Student: The target is actin-related protein 2/3 complex subunit 5 from Blastocystis.

Target sequence: MSTSSQLSSIKNLISDVSRIEENTSKILDILNRTSDSSIPSMVSQLDDEEKPRLLKSIYIGLANPENNGKLLKWFNEISESSNIGVVVKAVNSL

Starting minibinder: MTKEEREKLERMKREYEILKEIYRKNVSRAKKSGISKEDVERFMRRFERLIRPSEEAIEEYILENN

Predicted starting complex, target first:
Amino acid sequence: MSTSSQLSSIKNLISDVSRIEENTSKILDILNRTSDSSIPSMVSQLDDEEKPRLLKSIYIGLANPENNGKLLKWFNEISESSNIGVVVKAVNSL
Amino acid sequence: MTKEEREKLERMKREYEILKEIYRKNVSRAKKSGISKEDVERFMRRFERLIRPSEEAIEEYILENN
Repeated sequence: MSTSSQLSSIKNLISDVSRIEENTSKILDILNRTSDSSIPSMVSQLDDEEKPRLLKSIYIGLANPENNGKLLKWFNEISESSNIGVVVKAVNSL
Repeated sequence: MTKEEREKLERMKREYEILKEIYRKNVSRAKKSGISKEDVERFMRRFERLIRPSEEAIEEYILENN
């Protein structure tokens, strides 16, 4: 799956807030398959509604402390590119 | 402990330290941002739920493979 296709799939999977938890397994699978070098570019194409939605799925994935290196890179990139209120709201809404 | 087990343990430790650094950075940002003390404390509690299981998983792995 190409980077463009990965980004489109992520955006589709997070588009319905009520289904994010249901879709988290699929979301995390895409995130774990993304190359490290692509993460900054893909994060730059997420808007301020999409970022907290994606953080919710990442938070769920991080609760399992097994082989989380990729998810930590995603989390850090999104959090650094976001207003801290966005990050706090995302974590607090779980 | 086998080579594979030692490598997994070192990866778990590295990821734990990264998680703690992300926590510290974001808590520091939240405290400086005008977010209510209650919301910052809730954020800290929720994020700490990630940290404690990671530490416990490392301890358990050491016990199981020694």

Tutor: The structures are computed, so every binding effect is a prediction rather than a measurement.

Student: Gain, loss or no change from S33L+S54I in the binder?

Tutor: A large predicted loss. Binder S33 in helix 1 and S54 in helix 2 only graze target I84 and P65, respectively. Their replacements pack against those residues, while binder F43 loses target V87. The added bulk may disturb the fit, but neither swap can be singled out.

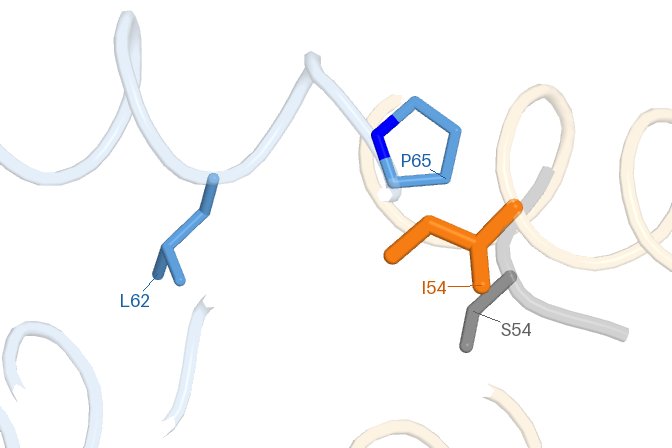
S54I beside target L62 and P65, with the old side chain gray, the new one orange and target residues blue. Each close-up shows one of several predicted models, with close polar atoms joined by dashes; a bond that most other predictions lack is treated as absent in the text.

Student: How does E15V compare with the baseline?

Tutor: It probably underperforms by a wide margin. Binder E15, in helix 1, lies against target N67, N68, G69 and L72, hydrogen-bonding to the backbone of N68 and G69. Valine keeps only L72. Its short, nonpolar side chain cannot make those bonds, which likely explains the loss.

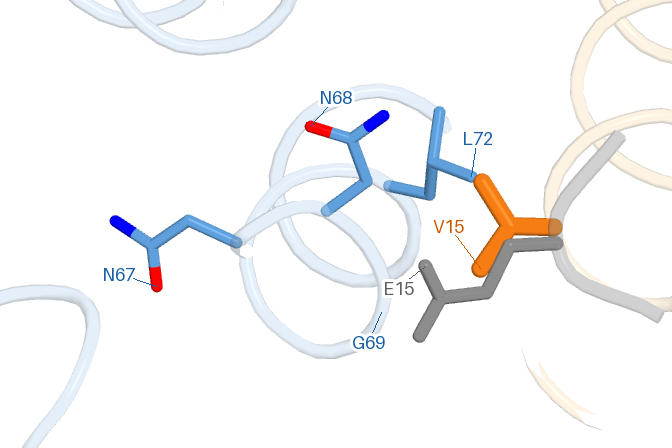
E15V with target N67, N68, G69 and L72.

Student: Would the binder bind better or worse after E15K+L50F?

Tutor: Much worse, the prediction says. Lysine reverses the charge at binder position 15, and phenylalanine enlarges a helix 2 side chain that sits against target Y59, L62 and A63. Either could hurt, but this variant cannot be placed reliably on the target, so its contacts are unknown.

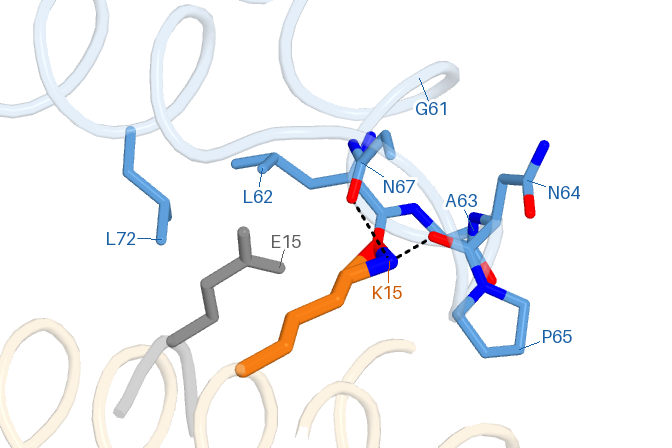
E15K with nearby target residues, including L62, P65, N67 and L72.

Student: Is binding worse or better with I22H?

Tutor: It is predicted to be far worse. Binder I22, in helix 1, touches target L72, F75 and N76. Histidine gives up L72, binder K25 loses its hydrogen bond to target N76, and binder I35 leaves target I84. A polar ring seems ill suited to this largely hydrophobic patch.

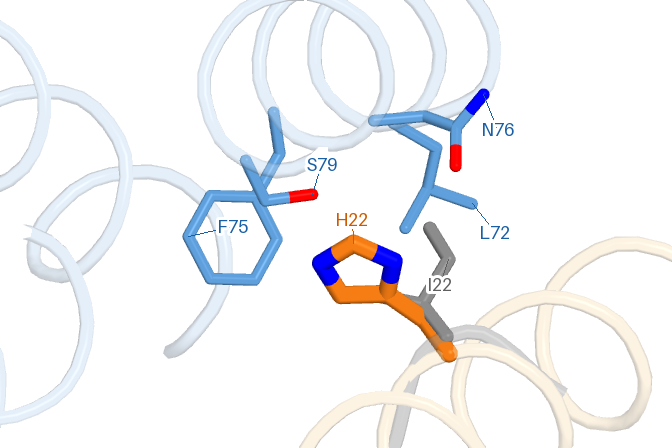
I22H with target L72, F75, N76 and S79.

Student: Does N26L weaken the interaction?

Tutor: No, the modeled interaction tightens. Binder N26, in helix 1, meets only target I84, whereas leucine also reaches F75, S79 and V87. Covering that mostly nonpolar surface plausibly outweighs losses elsewhere, including the bond from binder K25 to target N76. This variant becomes the baseline.

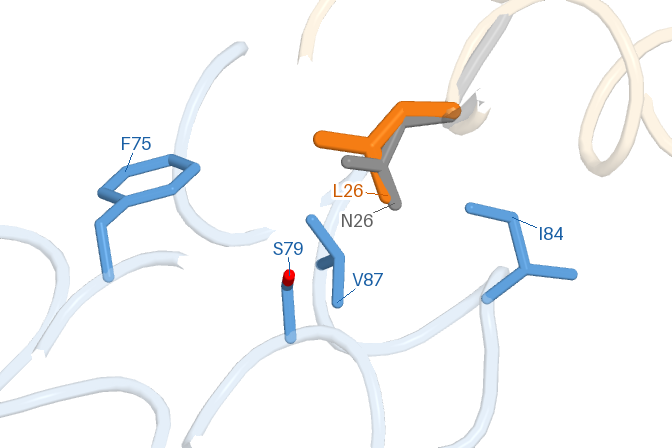
N26L with target F75, S79, I84 and V87.

Student: Gain, loss or no change from F43I+P53I?

Tutor: A predicted gain. In binder helix 2, position 43 trades target V88, V91 and a backbone hydrogen bond with N92 for packing against I84 and V87. Binder I53 keeps proline's contact with target P65 and adds A63. Removing proline may also steady the helix, though the credit cannot be divided. Both swaps join N26L in the baseline.

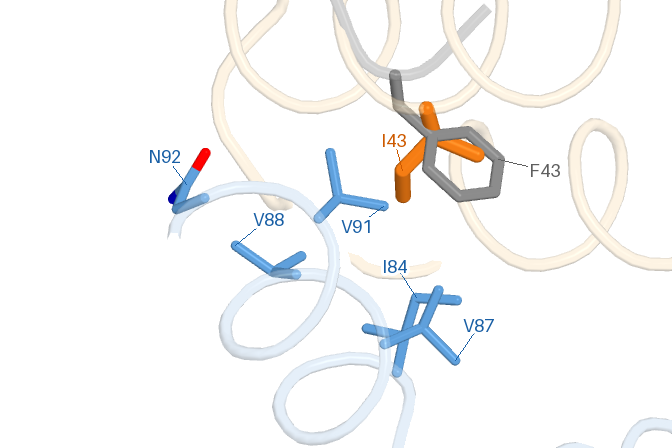
F43I with target I84, V87, V88, V91 and N92.

Student: How does A30Y+R42K measure up to that baseline?

Tutor: It probably underperforms. Binder A30, in helix 1, touches target I84; tyrosine adds V87 and a hydrogen bond to the I84 backbone. In helix 2, lysine bonds to target N92, which arginine only brushes. However, binder L26 loses target V87 and binder I43 loses target I84, so the new contacts may displace better ones.

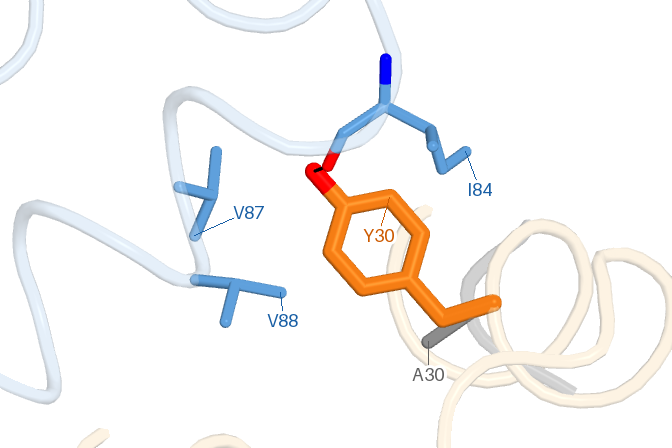
A30Y with target I84, V87 and V88.

Student: Would it bind better or worse after I18K+I53V?

Tutor: Neither, it should be similar. At binder position 18 in helix 1, lysine preserves the contact with target L72, perhaps through its hydrocarbon stem. Binder V53 keeps target P65 but drops A63, with no evident net cost. The baseline stays.

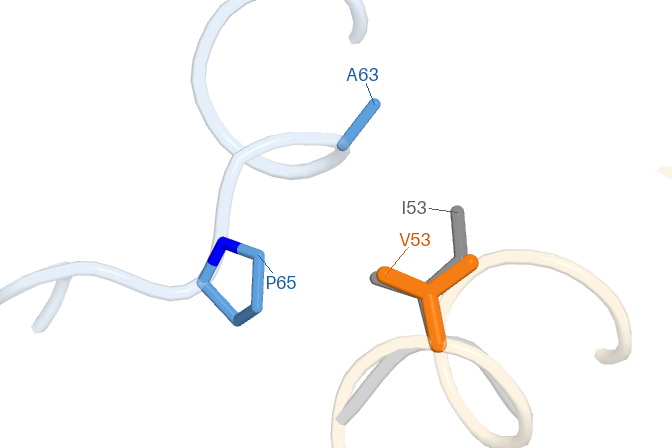
I53V with target A63 and P65.

Student: Is binding worse or better with R11K?

Tutor: Neither; predicted binding is about the same. Binder R11, in helix 1, skims target N67, and lysine hydrogen-bonds to it. Such a bond may earn little in competition with water. The swap is not kept.

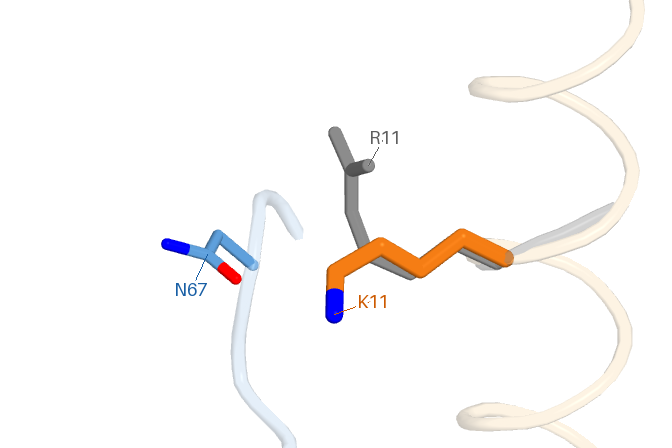
R11K with target N67.

Student: Does R29L+S33V weaken the interaction?

Tutor: Yes, it is predicted to weaken greatly. Binder R29, in helix 1, hydrogen-bonds to target S79 and to the backbone of S79 and S82. Leucine cannot, and rests against target I84 instead. Binder V33 touches I84 as serine does, while binder A30 loses it. The missing bonds are a likely cause, although R29L is not tested alone.

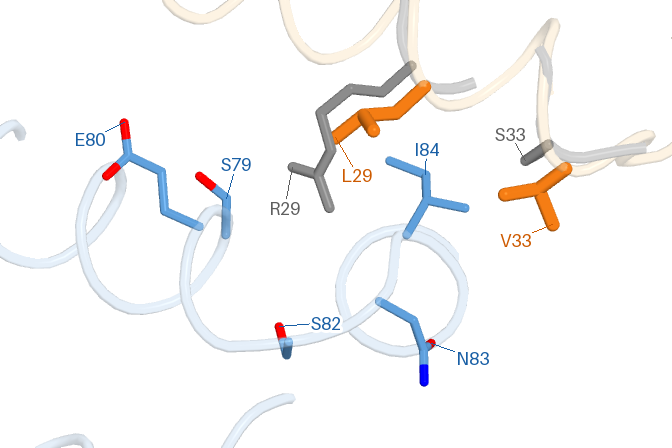
R29L+S33V with target S79, E80, S82, N83 and I84.

Student: Gain, loss or no change from I22L?

Tutor: Essentially no change is expected. Leucine meets target F75 just as the baseline's isoleucine does, though nearby contacts shift and binder L26 loses F75. Set beside the histidine result, this suggests that nonpolar character matters more here than exact branching. I22 stays.

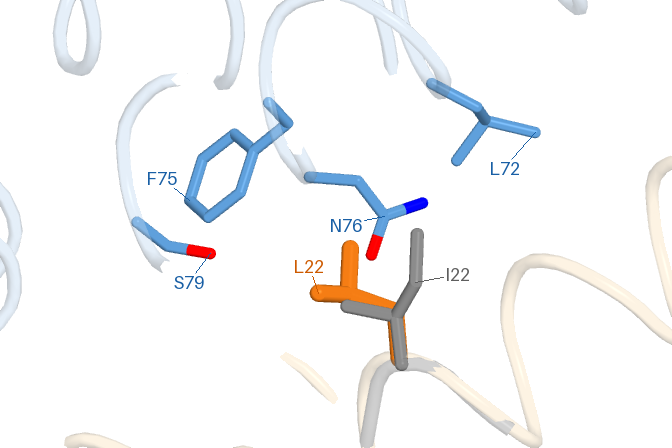
I22L with target L72, F75, N76 and S79.

Student: How does I35H+R42Q fare against the baseline?

Tutor: It probably matches it. In the binder's loop, histidine keeps isoleucine's contact with target V88 but loses I84. Binder Q42, like arginine, hardly reaches target V91 and N92. Binder D39 gains a hydrogen bond to target N92, possibly offsetting the lost packing. Neither swap is carried forward.

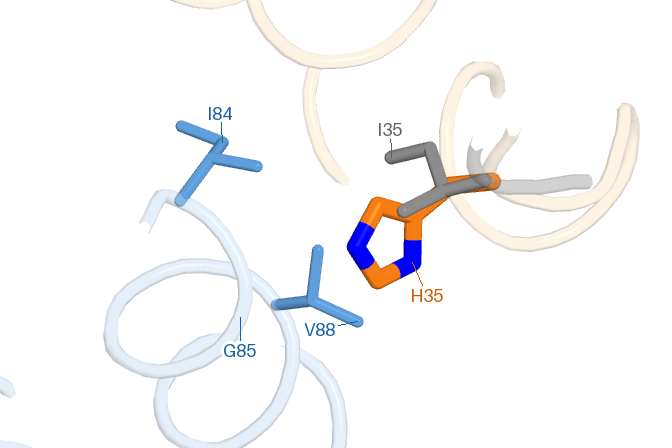
I35H with target I84, G85 and V88.

Student: Would the binder bind better or worse after I53Y?

Tutor: Neither, it is expected to be similar. Tyrosine covers target A63 and P65, as isoleucine does, so the larger ring finds no new partner. The baseline keeps I53.

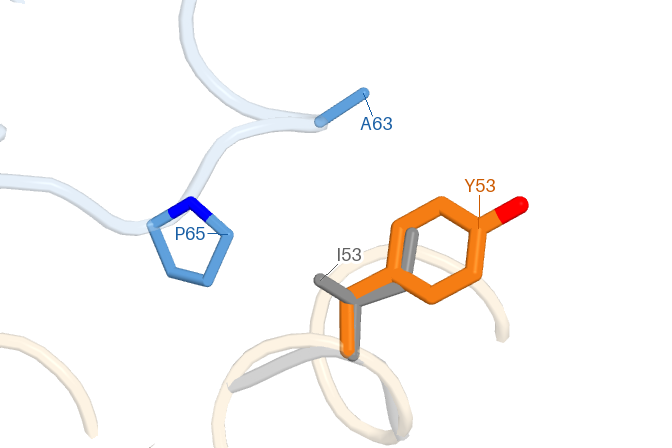
I53Y with target A63 and P65.

Student: Is binding worse or better with A30M+S33L?

Tutor: Worse, by prediction. Both binder positions touch target I84 before and after, but binder I35 loses that residue and binder L26 loses target F75. Larger side chains may crowd this spot and unsettle their neighbors.

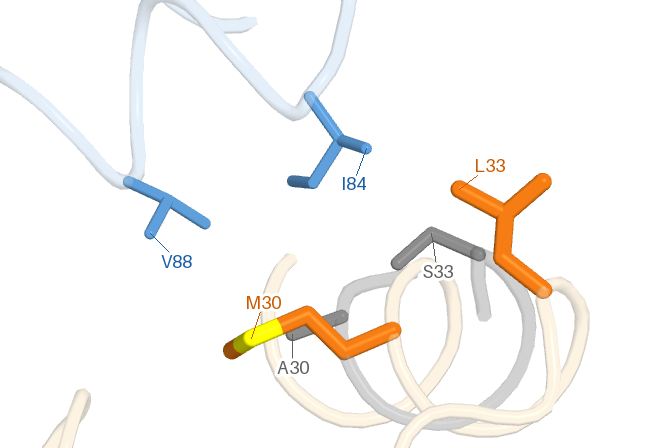
A30M+S33L with target I84 and V88.

Student: Does E15V+R49Y weaken the interaction?

Tutor: Yes, the modeled interaction weakens sharply. Binder V15 again keeps only target L72, forfeiting the backbone bonds to N68 and G69. In helix 2, binder R49 hydrogen-bonds to target Y59, which its replacement scarcely touches. E15V alone is very damaging in the starting design, so this says little about R49Y.

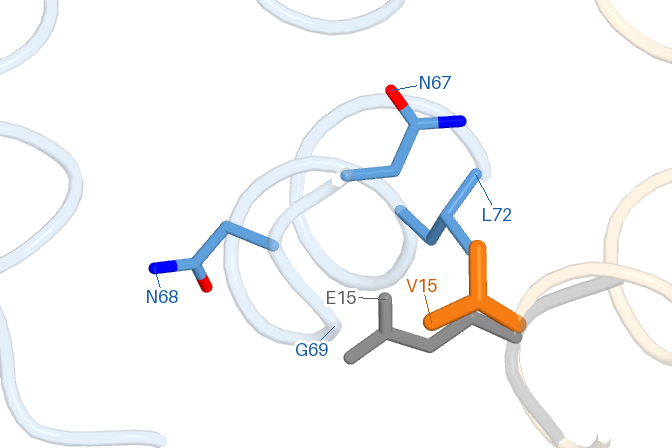
E15V with target N67, N68, G69 and L72.

Student: Gain, loss or no change from L50E?

Tutor: A large computed loss. Binder L50 nestles against target Y59, L62 and A63. Glutamate packs only against L62, though it hydrogen-bonds to the A63 backbone, and binder R46 loses its backbone bond with target Y59. Putting a charge on this nonpolar patch probably costs more than the new bond returns.

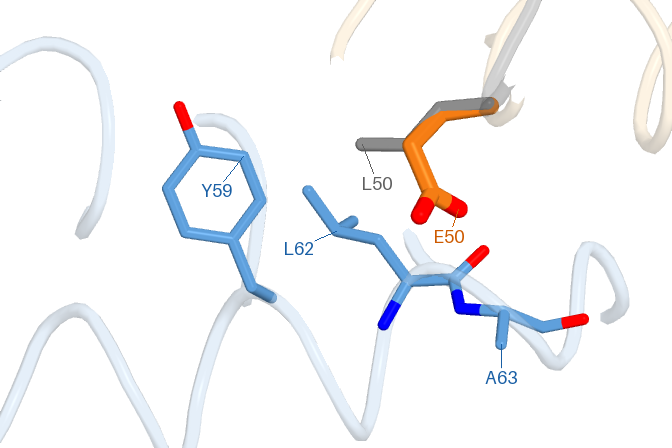
L50E with target Y59, L62 and A63.

Student: Which design is best overall?

Tutor: The one carrying N26L+F43I+P53I. It is predicted to bind better than the start, and its interface is modeled with confidence.

Final sequence: MTKEEREKLERMKREYEILKEIYRKLVSRAKKSGISKEDVERIMRRFERLIRISEEAIEEYILENN

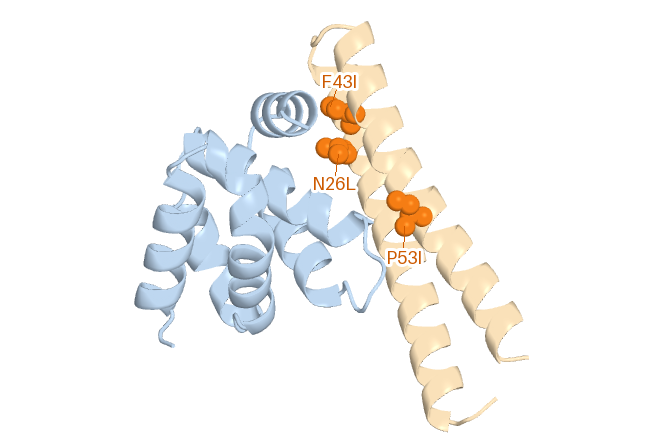
The final complex, with the target pale blue, the binder pale orange and the side chains changed by N26L+F43I+P53I as orange spheres.

Student: What does this target want from a binder?

Tutor: The predictions favor hydrophobic packing flanked by hydrogen bonds to the target's backbone. For those bonds, they favor binder E15 at target N68 and G69 and, on less direct evidence, binder R29 at target S79 and S82. For packing, they favor isoleucine or leucine at binder position 22 against target F75, leucine at 26 against target F75 and V87, and leucine at 50 against target Y59, L62 and A63. Isoleucines at binder positions 43 and 53 help as a pair, and 53 also tolerates tyrosine, or valine alongside I18K.

The predictions disfavor trading the backbone-bonding side chains for nonpolar ones, and placing histidine at binder position 22 or glutamate at 50. They also lean toward keeping binder positions 30 and 33 small beside target I84, since every variant that enlarges them fares worse, though always with a second swap present.